Student: How does the starting antibody Fv sit on its target, an anti-sigma factor antagonist from Actinomycetes?

Target: MGLWVGSEVFNGWRVVAVVGELDFDTVPMLATRLEEDVTGGWAVLDLGGVTFMTSAGLALLLEWHRRLAEKGGALRIAAPQAQVLRLFALADVVHVLDVRGTTQEACG

Starting design: VH: QVQLQESGPGLVKPSETLSLTCTVSGFSVSSYDLHWVRQAPGKGLEWLGVITPGGSTYYNTPFTSRLTISVDTSKNQFSLKLSSVTAADTAVYYCARFGARYFGHWGQGTLVTVSS VL: EIVLTQSPDFQSVTPKEKVTITCRASQSVGNALHWYQQKPDQSPKLLIKHATELQSGIPSRFSGSGSGTDFTLTINSLEAEDAATYYCQQFSSWPFTFGQGTKLEIK

Predicted complex (target, then binder):
Amino acid sequence: MGLWVGSEVFNGWRVVAVVGELDFDTVPMLATRLEEDVTGGWAVLDLGGVTFMTSAGLALLLEWHRRLAEKGGALRIAAPQAQVLRLFALADVVHVLDVRGTTQEACG
Amino acid sequence: QVQLQESGPGLVKPSETLSLTCTVSGFSVSSYDLHWVRQAPGKGLEWLGVITPGGSTYYNTPFTSRLTISVDTSKNQFSLKLSSVTAADTAVYYCARFGARYFGHWGQGTLVTVSS
Amino acid sequence: EIVLTQSPDFQSVTPKEKVTITCRASQSVGNALHWYQQKPDQSPKLLIKHATELQSGIPSRFSGSGSGTDFTLTINSLEAEDAATYYCQQFSSWPFTFGQGTKLEIK
């Protein structure tokens, strides 16, 4: 098992937590959980447990960012690790994704 | 109010199957990842496995051949079966609901003793 | 699998003192390290999530610090009710694992 996904509601935000690596083989699991669990317009994707992410993972994040923004809501990214932040910088999306240091800050 | 409650026989004979049920309230078993954790007397906590809302199960390596986790959505329950038990399986068994990468809600625990 | 080693295994402490419990991971877990308190005959209770975030309803004398492989739970002014066993737990890599526990008793 390369990926684990769980969710809860905290302070009015749907928090989806991800553990493991996000790549071609694992992204479908996250995509399925997002479709099932994110029914409103306000979500936090907690990446604190994500040790590695490829462009496939980033593409999914950007898709959901756009989708929630179109509904008048928002997607926030919590606690990304160094490799993921480097990916965000390389893809020039740091100014697009709303990144917060902790899940608690992201739900504020 | 979110609650989880374990139930089942407190005594199981060696080589038989340990069977427990967790009854939940305040949420649907079909909406959360649901876990089993155990604690042998005087020992630490050991994660056993999980069932996801989609019905997928993942078991800790020592238990892959003996452990079955299942859900009954009509009763809002999920269950554990551990086959071929020995005295080493004597423990307090907890059901727990996954929070964002942590266990925020636990049942009270039930002691299962494996003895002749 | 990731092994979590707590230190100390046991400590006898005086009320009002500062207590420090450590947890060392065999490989990096980022901030996917959580702390639980377990009193005798009770289920575990979440204290600190994501290494540093205090769970709602937990007294502010509890705090967590660290990232990667070295983590600390601190009780700044011990209360008698804090006598319990404390566990760290990681959700960075499957299978999910717990530390062996640290038992605190009141002198």
């Amino acid at each position: 098992m390369g990926l684990w996904v769980g969710s809860e509601v905290f302070n009015g935000w749907r928090v989806v937590a991800v553990v493991g690596e996000l790549d071609f083989d694992t992204v479908p699991m996250l995509a399925t959980r997002l479709e099932e669990d994110v029914t409103g317009g306000w979500a936090v994707l907690d990446l604190g447990g994500v040790t590695f992410m490829t462009s496939a993972g980033l593409a999914l994040l950007l898709e959901w960012h756009r989708r929630l923004a179109e509904k008048g809501g928002a997607l926030r990214i919590a606690a990304p690790q160094a490799q993921v932040l480097r990916l965000f910088a390389l893809a020039d999306v740091v100014h697009v994704l709303d990144v917060r240091g902790t899940t608690q800050e992201a739900c504020g | 109010q979110v609650q989880l409650q374990e139930s089942g026989p407190g005594l199981v004979k060696p080589s038989e199957t340990l069977s427990l049920t967790c009854t939940v309230s305040g949420f649907s078993v079909s909406s959360y990842d649901l876990h089993w954790v155990r604690q042998a007397p005087g020992k630490g906590l050991e994660w056993l496995g999980v069932i996801t809302p989609g019905g997928s199960t993942y078991y800790n390596t020592p238990f892959t051949s003996r452990l079955t986790i299942s859900v009954d959505t009509s009763k809002n329950q999920f269950s554990l079966k551990l086959s071929s038990v020995t005295a080493a399986d004597t423990a307090v068994y907890y059901c727990a609901r996954f929070g964002a990468r942590y266990f925020g809600h636990w049942g009270q625990g039930t002691l299962v003793t494996v003895s002749s | 699998e990731i092994v979590l080693t707590q230190s100390p295994d046991f400590q006898s402490v005086t009320p009002k003192e500062k207590v420090t419990i450590t947890c060392r991971a065999s490989q990096s877990v980022g901030n996917a390290l959580h702390w639980y308190q377990q009193k005798p005959d009770q289920s575990p209770k979440l204290l600190i999530k994501h290494a540093t975030e205090l769970q709602s309803g937990i007294p502010s004398r509890f705090s967590g610090s660290g990232s990667g492989t070295d983590f600390t739970l601190t009780i700044n002014s011990l209360e008698a009710e804090d006598a319990a066993t404390y566990y760290c737990q990681q959700f960075s890599s499957w299978p999910f694992t717990f530390g062996q526990g640290t038992k605190l008793e009141i002198k």

Tutor: VH Val50, Tyr58 and Phe98 gather with VL Phe96 around target Trp4. VH Asp33 forms a salt bridge with target Arg33, and the VH Ala100 backbone hydrogen-bonds to target Glu8. VH Arg101 lies across target Ala17, Val19, Gly48 and Gly49 and pairs with target Asp46. Numbering is sequential along each chain. Every structure and binding verdict here comes from computation, not measurement.

Student: Should VH p.Ala100Val + VL p.Ser92Phe be considered a gain-of-binding variant?

Tutor: No, predicted binding is about the same, so the parent sequence, the best so far, stays. VH Val100 keeps the backbone hydrogen bond and adds packing against target Glu8, Val15 and Ala17. VL Phe92 rests on target Val19 and Gly20, which serine only grazes. The contacts don't explain why this brings no gain.

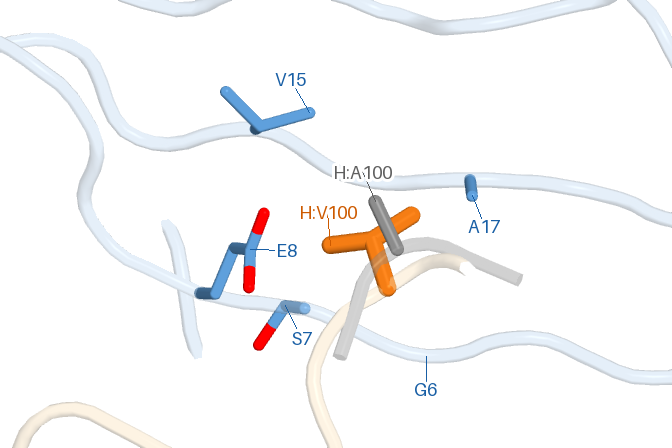
VH p.Ala100Val, with the old side chain gray, the new one orange, and target residues including Glu8, Val15 and Ala17 blue. The close-ups each come from a single predicted structure, whose polar contacts are dashed; only those that persist from model to model count as bonds in the text.

Student: Which binds more tightly, VL p.Gly30Leu + VL p.Glu53Met or the parent sequence?

Tutor: The parent sequence is predicted to. Its VL Gly30 and Glu53 only brush target Gln81 and Thr102, respectively. With two hydrophobic replacements the design cannot be placed reliably, so the cause is unclear.

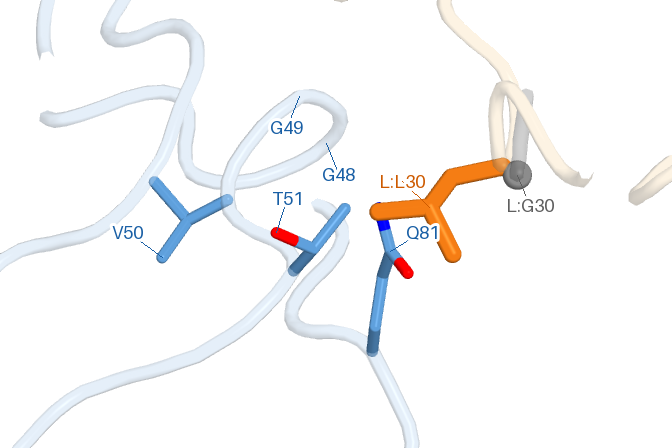
VL p.Gly30Leu, overlaid on the earlier pose near target Gly49, Thr51 and Gln81.

Student: Does VH p.Asp33Val make this a better binder?

Tutor: No, a worse one, by prediction. Valine has no charge to sustain the salt bridge with target Arg33. That is the likely cost, though no dependable pose emerges to show it.

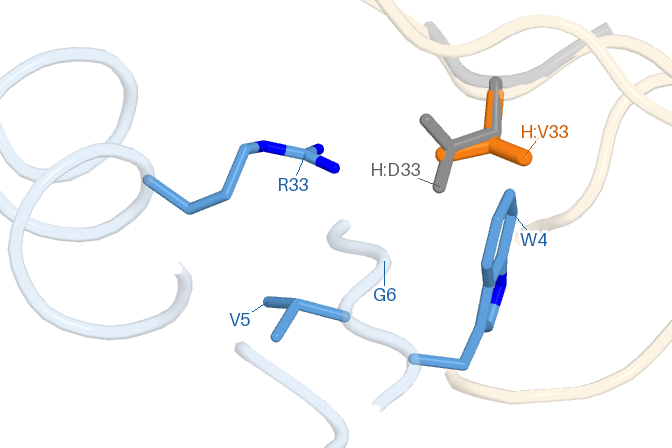
VH p.Asp33Val, overlaid on the earlier pose near target Gly6 and Arg33.

Student: Does VH p.Ser31Asp strengthen or weaken the complex?

Tutor: It strengthens the modelled complex and joins the parent sequence. Serine has no consistent partner, whereas aspartate packs against target Val9 and makes both a backbone hydrogen bond and a salt bridge to target Arg14. An acid plausibly suits this basic neighbour. Elsewhere, VH Pro53 gains contact with target Asp37, while VH Arg101 loses its packing against target Val19.

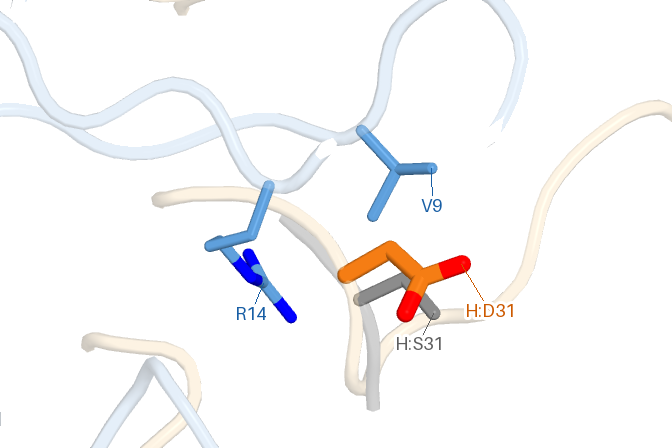
VH p.Ser31Asp near target Val9 and Arg14, with the old binder overlaid on the new pose.

Student: Is VL p.Ser92Phe alone affinity-enhancing, affinity-reducing or affinity-neutral?

Tutor: Affinity-neutral in the prediction, so it is not kept. Serine skims target Trp4 and Val19, and phenylalanine settles against target Val19 and Gly20. Covering that patch with a ring is apparently not enough here.

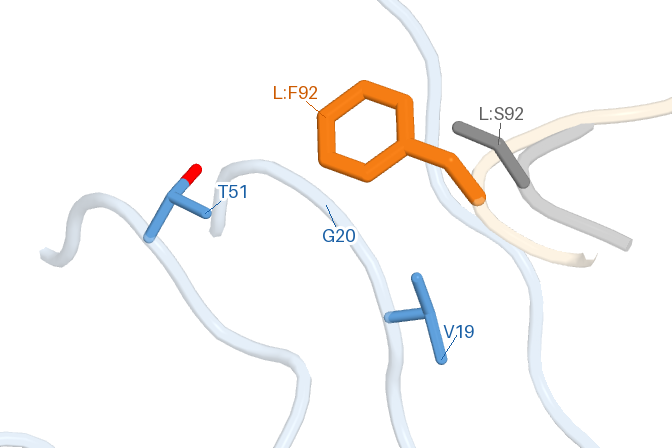
VL p.Ser92Phe beside target Val19, Gly20 and Thr51.

Student: Does VH p.Pro53Tyr + VH p.Gly54Arg count as a gain-of-binding variant?

Tutor: No, it loses a great deal of predicted binding. In the parent sequence, VH Pro53 leans on target Asp37, and the VH Gly54 backbone hydrogen-bonds to the same residue. The new design has no trustworthy placement. Two bulky side chains may distort or crowd this loop, but neither can be blamed individually.

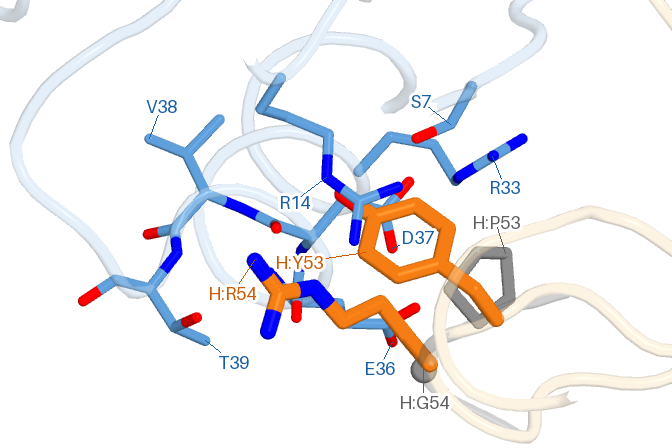
VH p.Pro53Tyr + VH p.Gly54Arg, overlaid on the earlier pose near target Arg33, Glu36 and Asp37.

Student: Compare VH p.Tyr32Glu with the parent sequence: which holds the target more tightly?

Tutor: The parent sequence does, as computed. Its tyrosine packs against target Glu8 and hydrogen-bonds to the backbone of target Val9. Where glutamate would sit is uncertain, but an acid next to target Glu8 may be repelled.

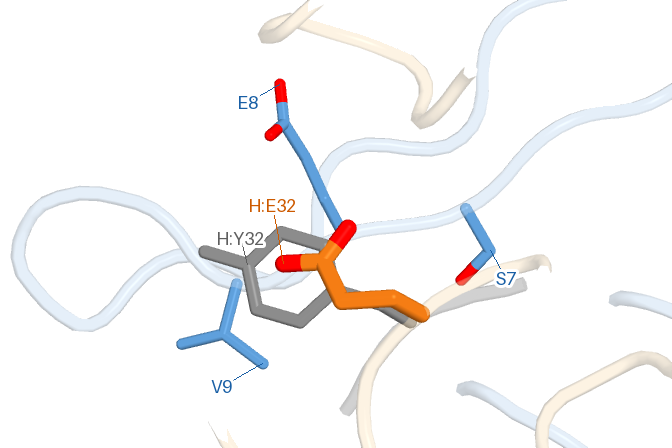
VH p.Tyr32Glu beside target Ser7, Glu8 and Val9.

Student: Does VH p.Phe98Trp + VL p.Trp94Lys improve the binder?

Tutor: No, it is expected to bind worse. Both original rings touch target Trp4, and the design yields no reliable pose. Enlarging one ring and swapping the other for a charged chain could each disturb that aromatic cluster.

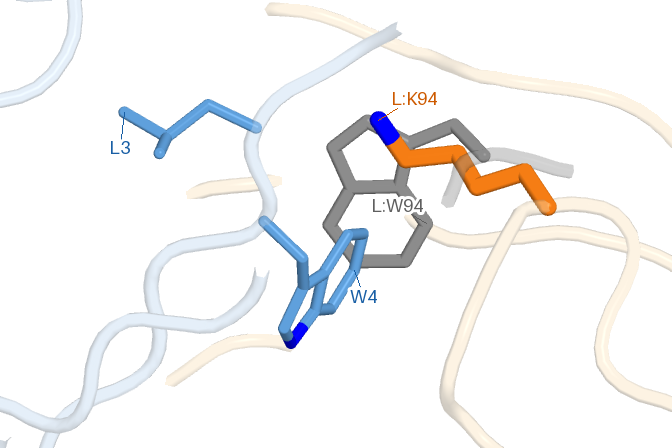
VL p.Trp94Lys beside target Leu3 and Trp4.

Student: Is the complex stronger or weaker with VH p.Asp33Arg?

Tutor: Far weaker, in the prediction. The acid that pairs with target Arg33 becomes a long, positive side chain. The pose is unresolved, but attraction probably turns into repulsion.

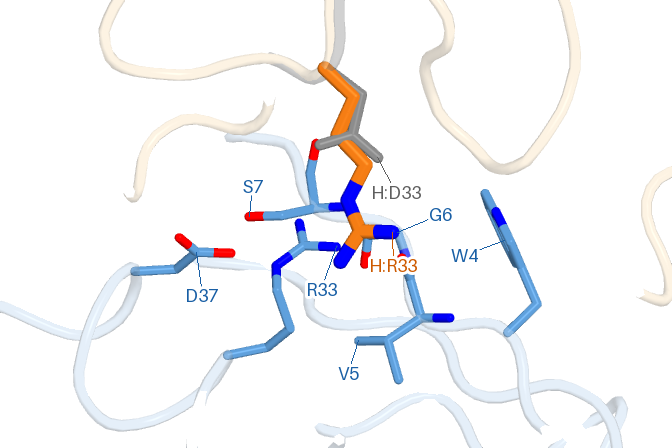
VH p.Asp33Arg, overlaid on the earlier pose near target Ser7, Arg33 and Asp37.

Student: How would you categorise the effect of VH p.Tyr32Pro on affinity?

Tutor: Strongly affinity-enhancing, as modelled, and it enters the parent sequence. Proline still packs against target Glu8 but gives up the hydrogen bond to target Val9. VH Asp33 now meets target Gly6 and forms a backbone-to-backbone hydrogen bond with target Ser7. VH Arg97 gains a salt bridge with target Glu8, while VH Asp31 loses its own with target Arg14. Proline may hold the loop in a shape that fits the target strand, without the charge that glutamate brings.

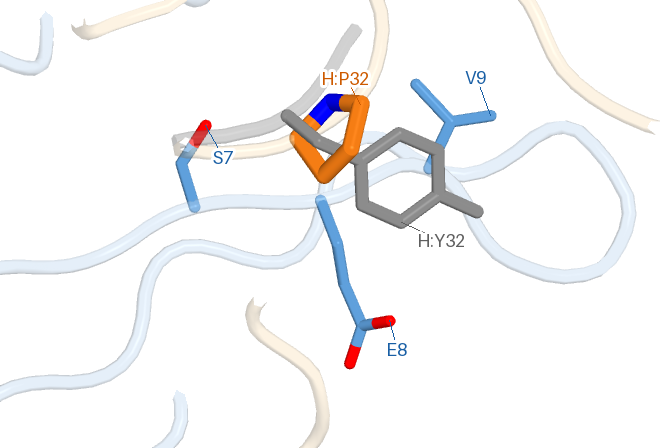
VH p.Tyr32Pro beside target Ser7, Glu8 and Val9.

Student: Should VH p.Arg101Ser be considered a gain-of-binding variant?

Tutor: No, predicted binding falls sharply. Arginine stretches over target Ala17, Val19 and Gly48 and forms a salt bridge with target Asp46. Serine keeps no lasting contact, presumably because it lacks both the reach and the charge. A hydrogen bond from VH Ser56 to target Glu36 also disappears.

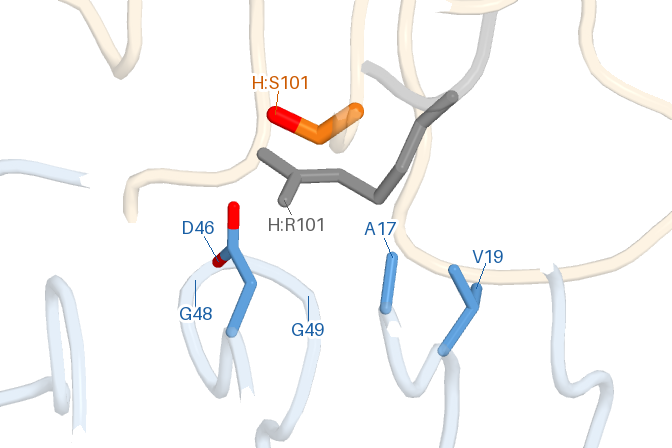
VH p.Arg101Ser beside target Ala17, Val19, Asp46 and Gly48.

Student: Which binds more tightly, the parent sequence or VL p.Ala32Ile + VL p.Ser92Phe?

Tutor: The new design is predicted to, and both replacements are carried forward. The small original side chains hardly reach the target. Now VL Ile32 and Phe92 both press on target Val19, and the phenylalanine also meets target Thr51. The backbones of VL Phe91 and Phe92 hydrogen-bond to target Trp4, which also gains packing from VH Phe98. The larger hydrophobic residues may fill this space together. Although VL p.Ser92Phe alone is neutral in an earlier parent sequence, isoleucine is never tried alone, so the credit stays with the pair.

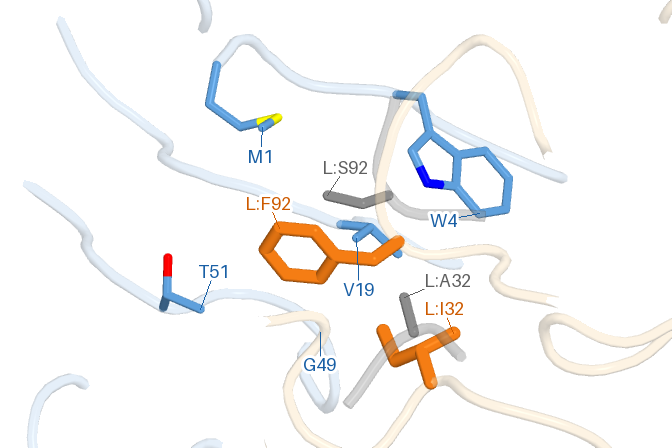
VL p.Ala32Ile + VL p.Ser92Phe beside target Trp4, Val19 and Thr51.

Student: Does VH p.Asp33Trp + VH p.Arg97Asn make a better binder?

Tutor: No, a far worse one, by prediction. VH Asp33 engages target Gly6, Ser7 and Arg33, whereas VH Arg97 by now only grazes target Glu8. Losing the aspartate is a plausible cause, but the replacements come together and no credible pose separates their effects.

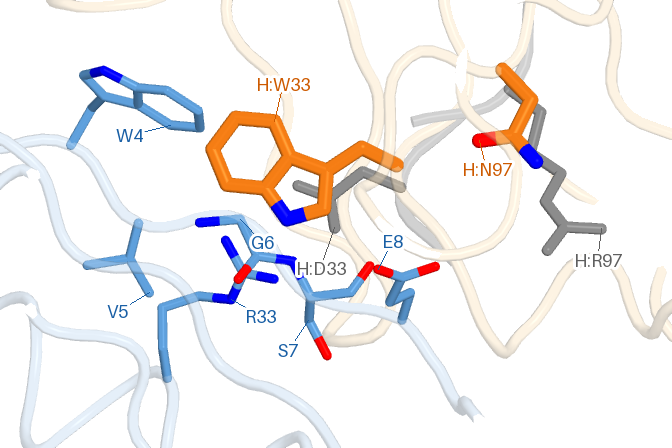
VH p.Asp33Trp + VH p.Arg97Asn, overlaid on the earlier pose near target Gly6, Ser7, Glu8 and Arg33.

Student: Does VH p.Asp33Gly strengthen or weaken the complex?

Tutor: It greatly weakens the predicted complex, leaving no settled pose. Glycine removes a negative charge close to target Asp37, but also the salt bridge with target Arg33, and it may loosen the loop. The aspartate seems well worth that nearby like charge.

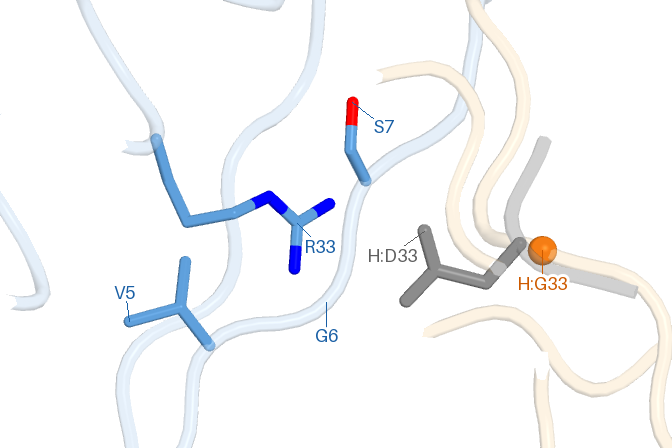
VH p.Asp33Gly, overlaid on the earlier pose near target Gly6, Ser7 and Arg33.

Student: Is VH p.Phe98Trp + VL p.Phe92Leu affinity-enhancing, affinity-reducing or affinity-neutral?

Tutor: Affinity-reducing, as computed. VH Phe98 fits against target Trp4, Gly6 and Ser7, while tryptophan finds no stable contact. VL Leu92 only skims the target, losing the packing against target Val19 and Thr51, and both VL backbone hydrogen bonds to target Trp4 vanish. Either replacement could be responsible.

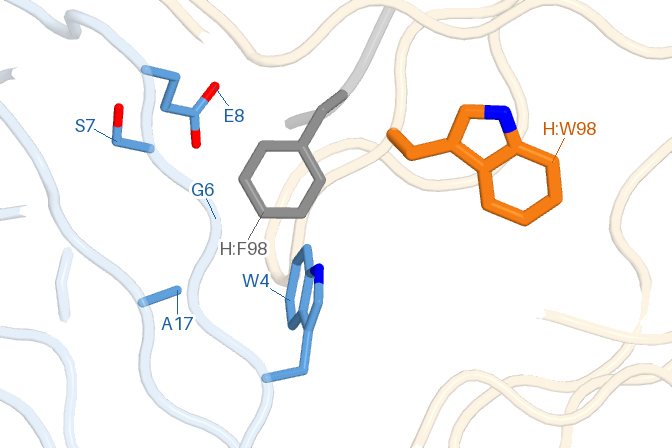
VH p.Phe98Trp beside target Trp4, Gly6 and Ser7.

Student: Which design ranks highest overall?

Tutor: The one carrying VH p.Ser31Asp + VH p.Tyr32Pro + VL p.Ala32Ile + VL p.Ser92Phe. It is predicted to bind far better than the start, with moderate confidence in the modelled interface.

Its sequence: VH: QVQLQESGPGLVKPSETLSLTCTVSGFSVSDPDLHWVRQAPGKGLEWLGVITPGGSTYYNTPFTSRLTISVDTSKNQFSLKLSSVTAADTAVYYCARFGARYFGHWGQGTLVTVSS VL: EIVLTQSPDFQSVTPKEKVTITCRASQSVGNILHWYQQKPDQSPKLLIKHATELQSGIPSRFSGSGSGTDFTLTINSLEAEDAATYYCQQFFSWPFTFGQGTKLEIK

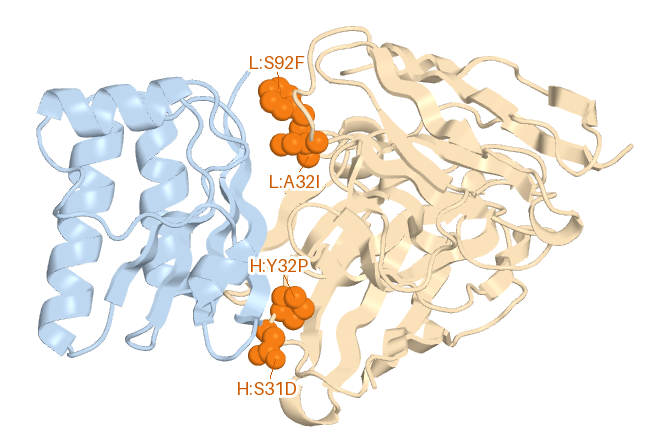
The whole final complex, with the target pale blue, the binder pale orange, and side chains that differ from the start as orange spheres.

Student: What does this target want from a binder?

Tutor: The predictions favor aspartate, proline and aspartate at VH 31 to 33, lying along the target strand from Gly6 to Val9. They also favor two charge pairs: VH Asp33 with target Arg33, and VH Arg101 with target Asp46. Around target Trp4 they favor keeping the rings of VH Phe98, VL Phe91 and VL Phe96, and over target Val19 the hydrophobic pair of VL Ile32 and Phe92.

They argue against breaking either charge pair or placing glutamate at VH 32. Paired replacements also suggest caution with bulk at VH 53 and 54, tryptophan at VH 98, lysine at VL 94 and leucine at VL 92, and with hydrophobic additions at VL 30 and 53. Extra contact alone does not reliably improve predicted binding.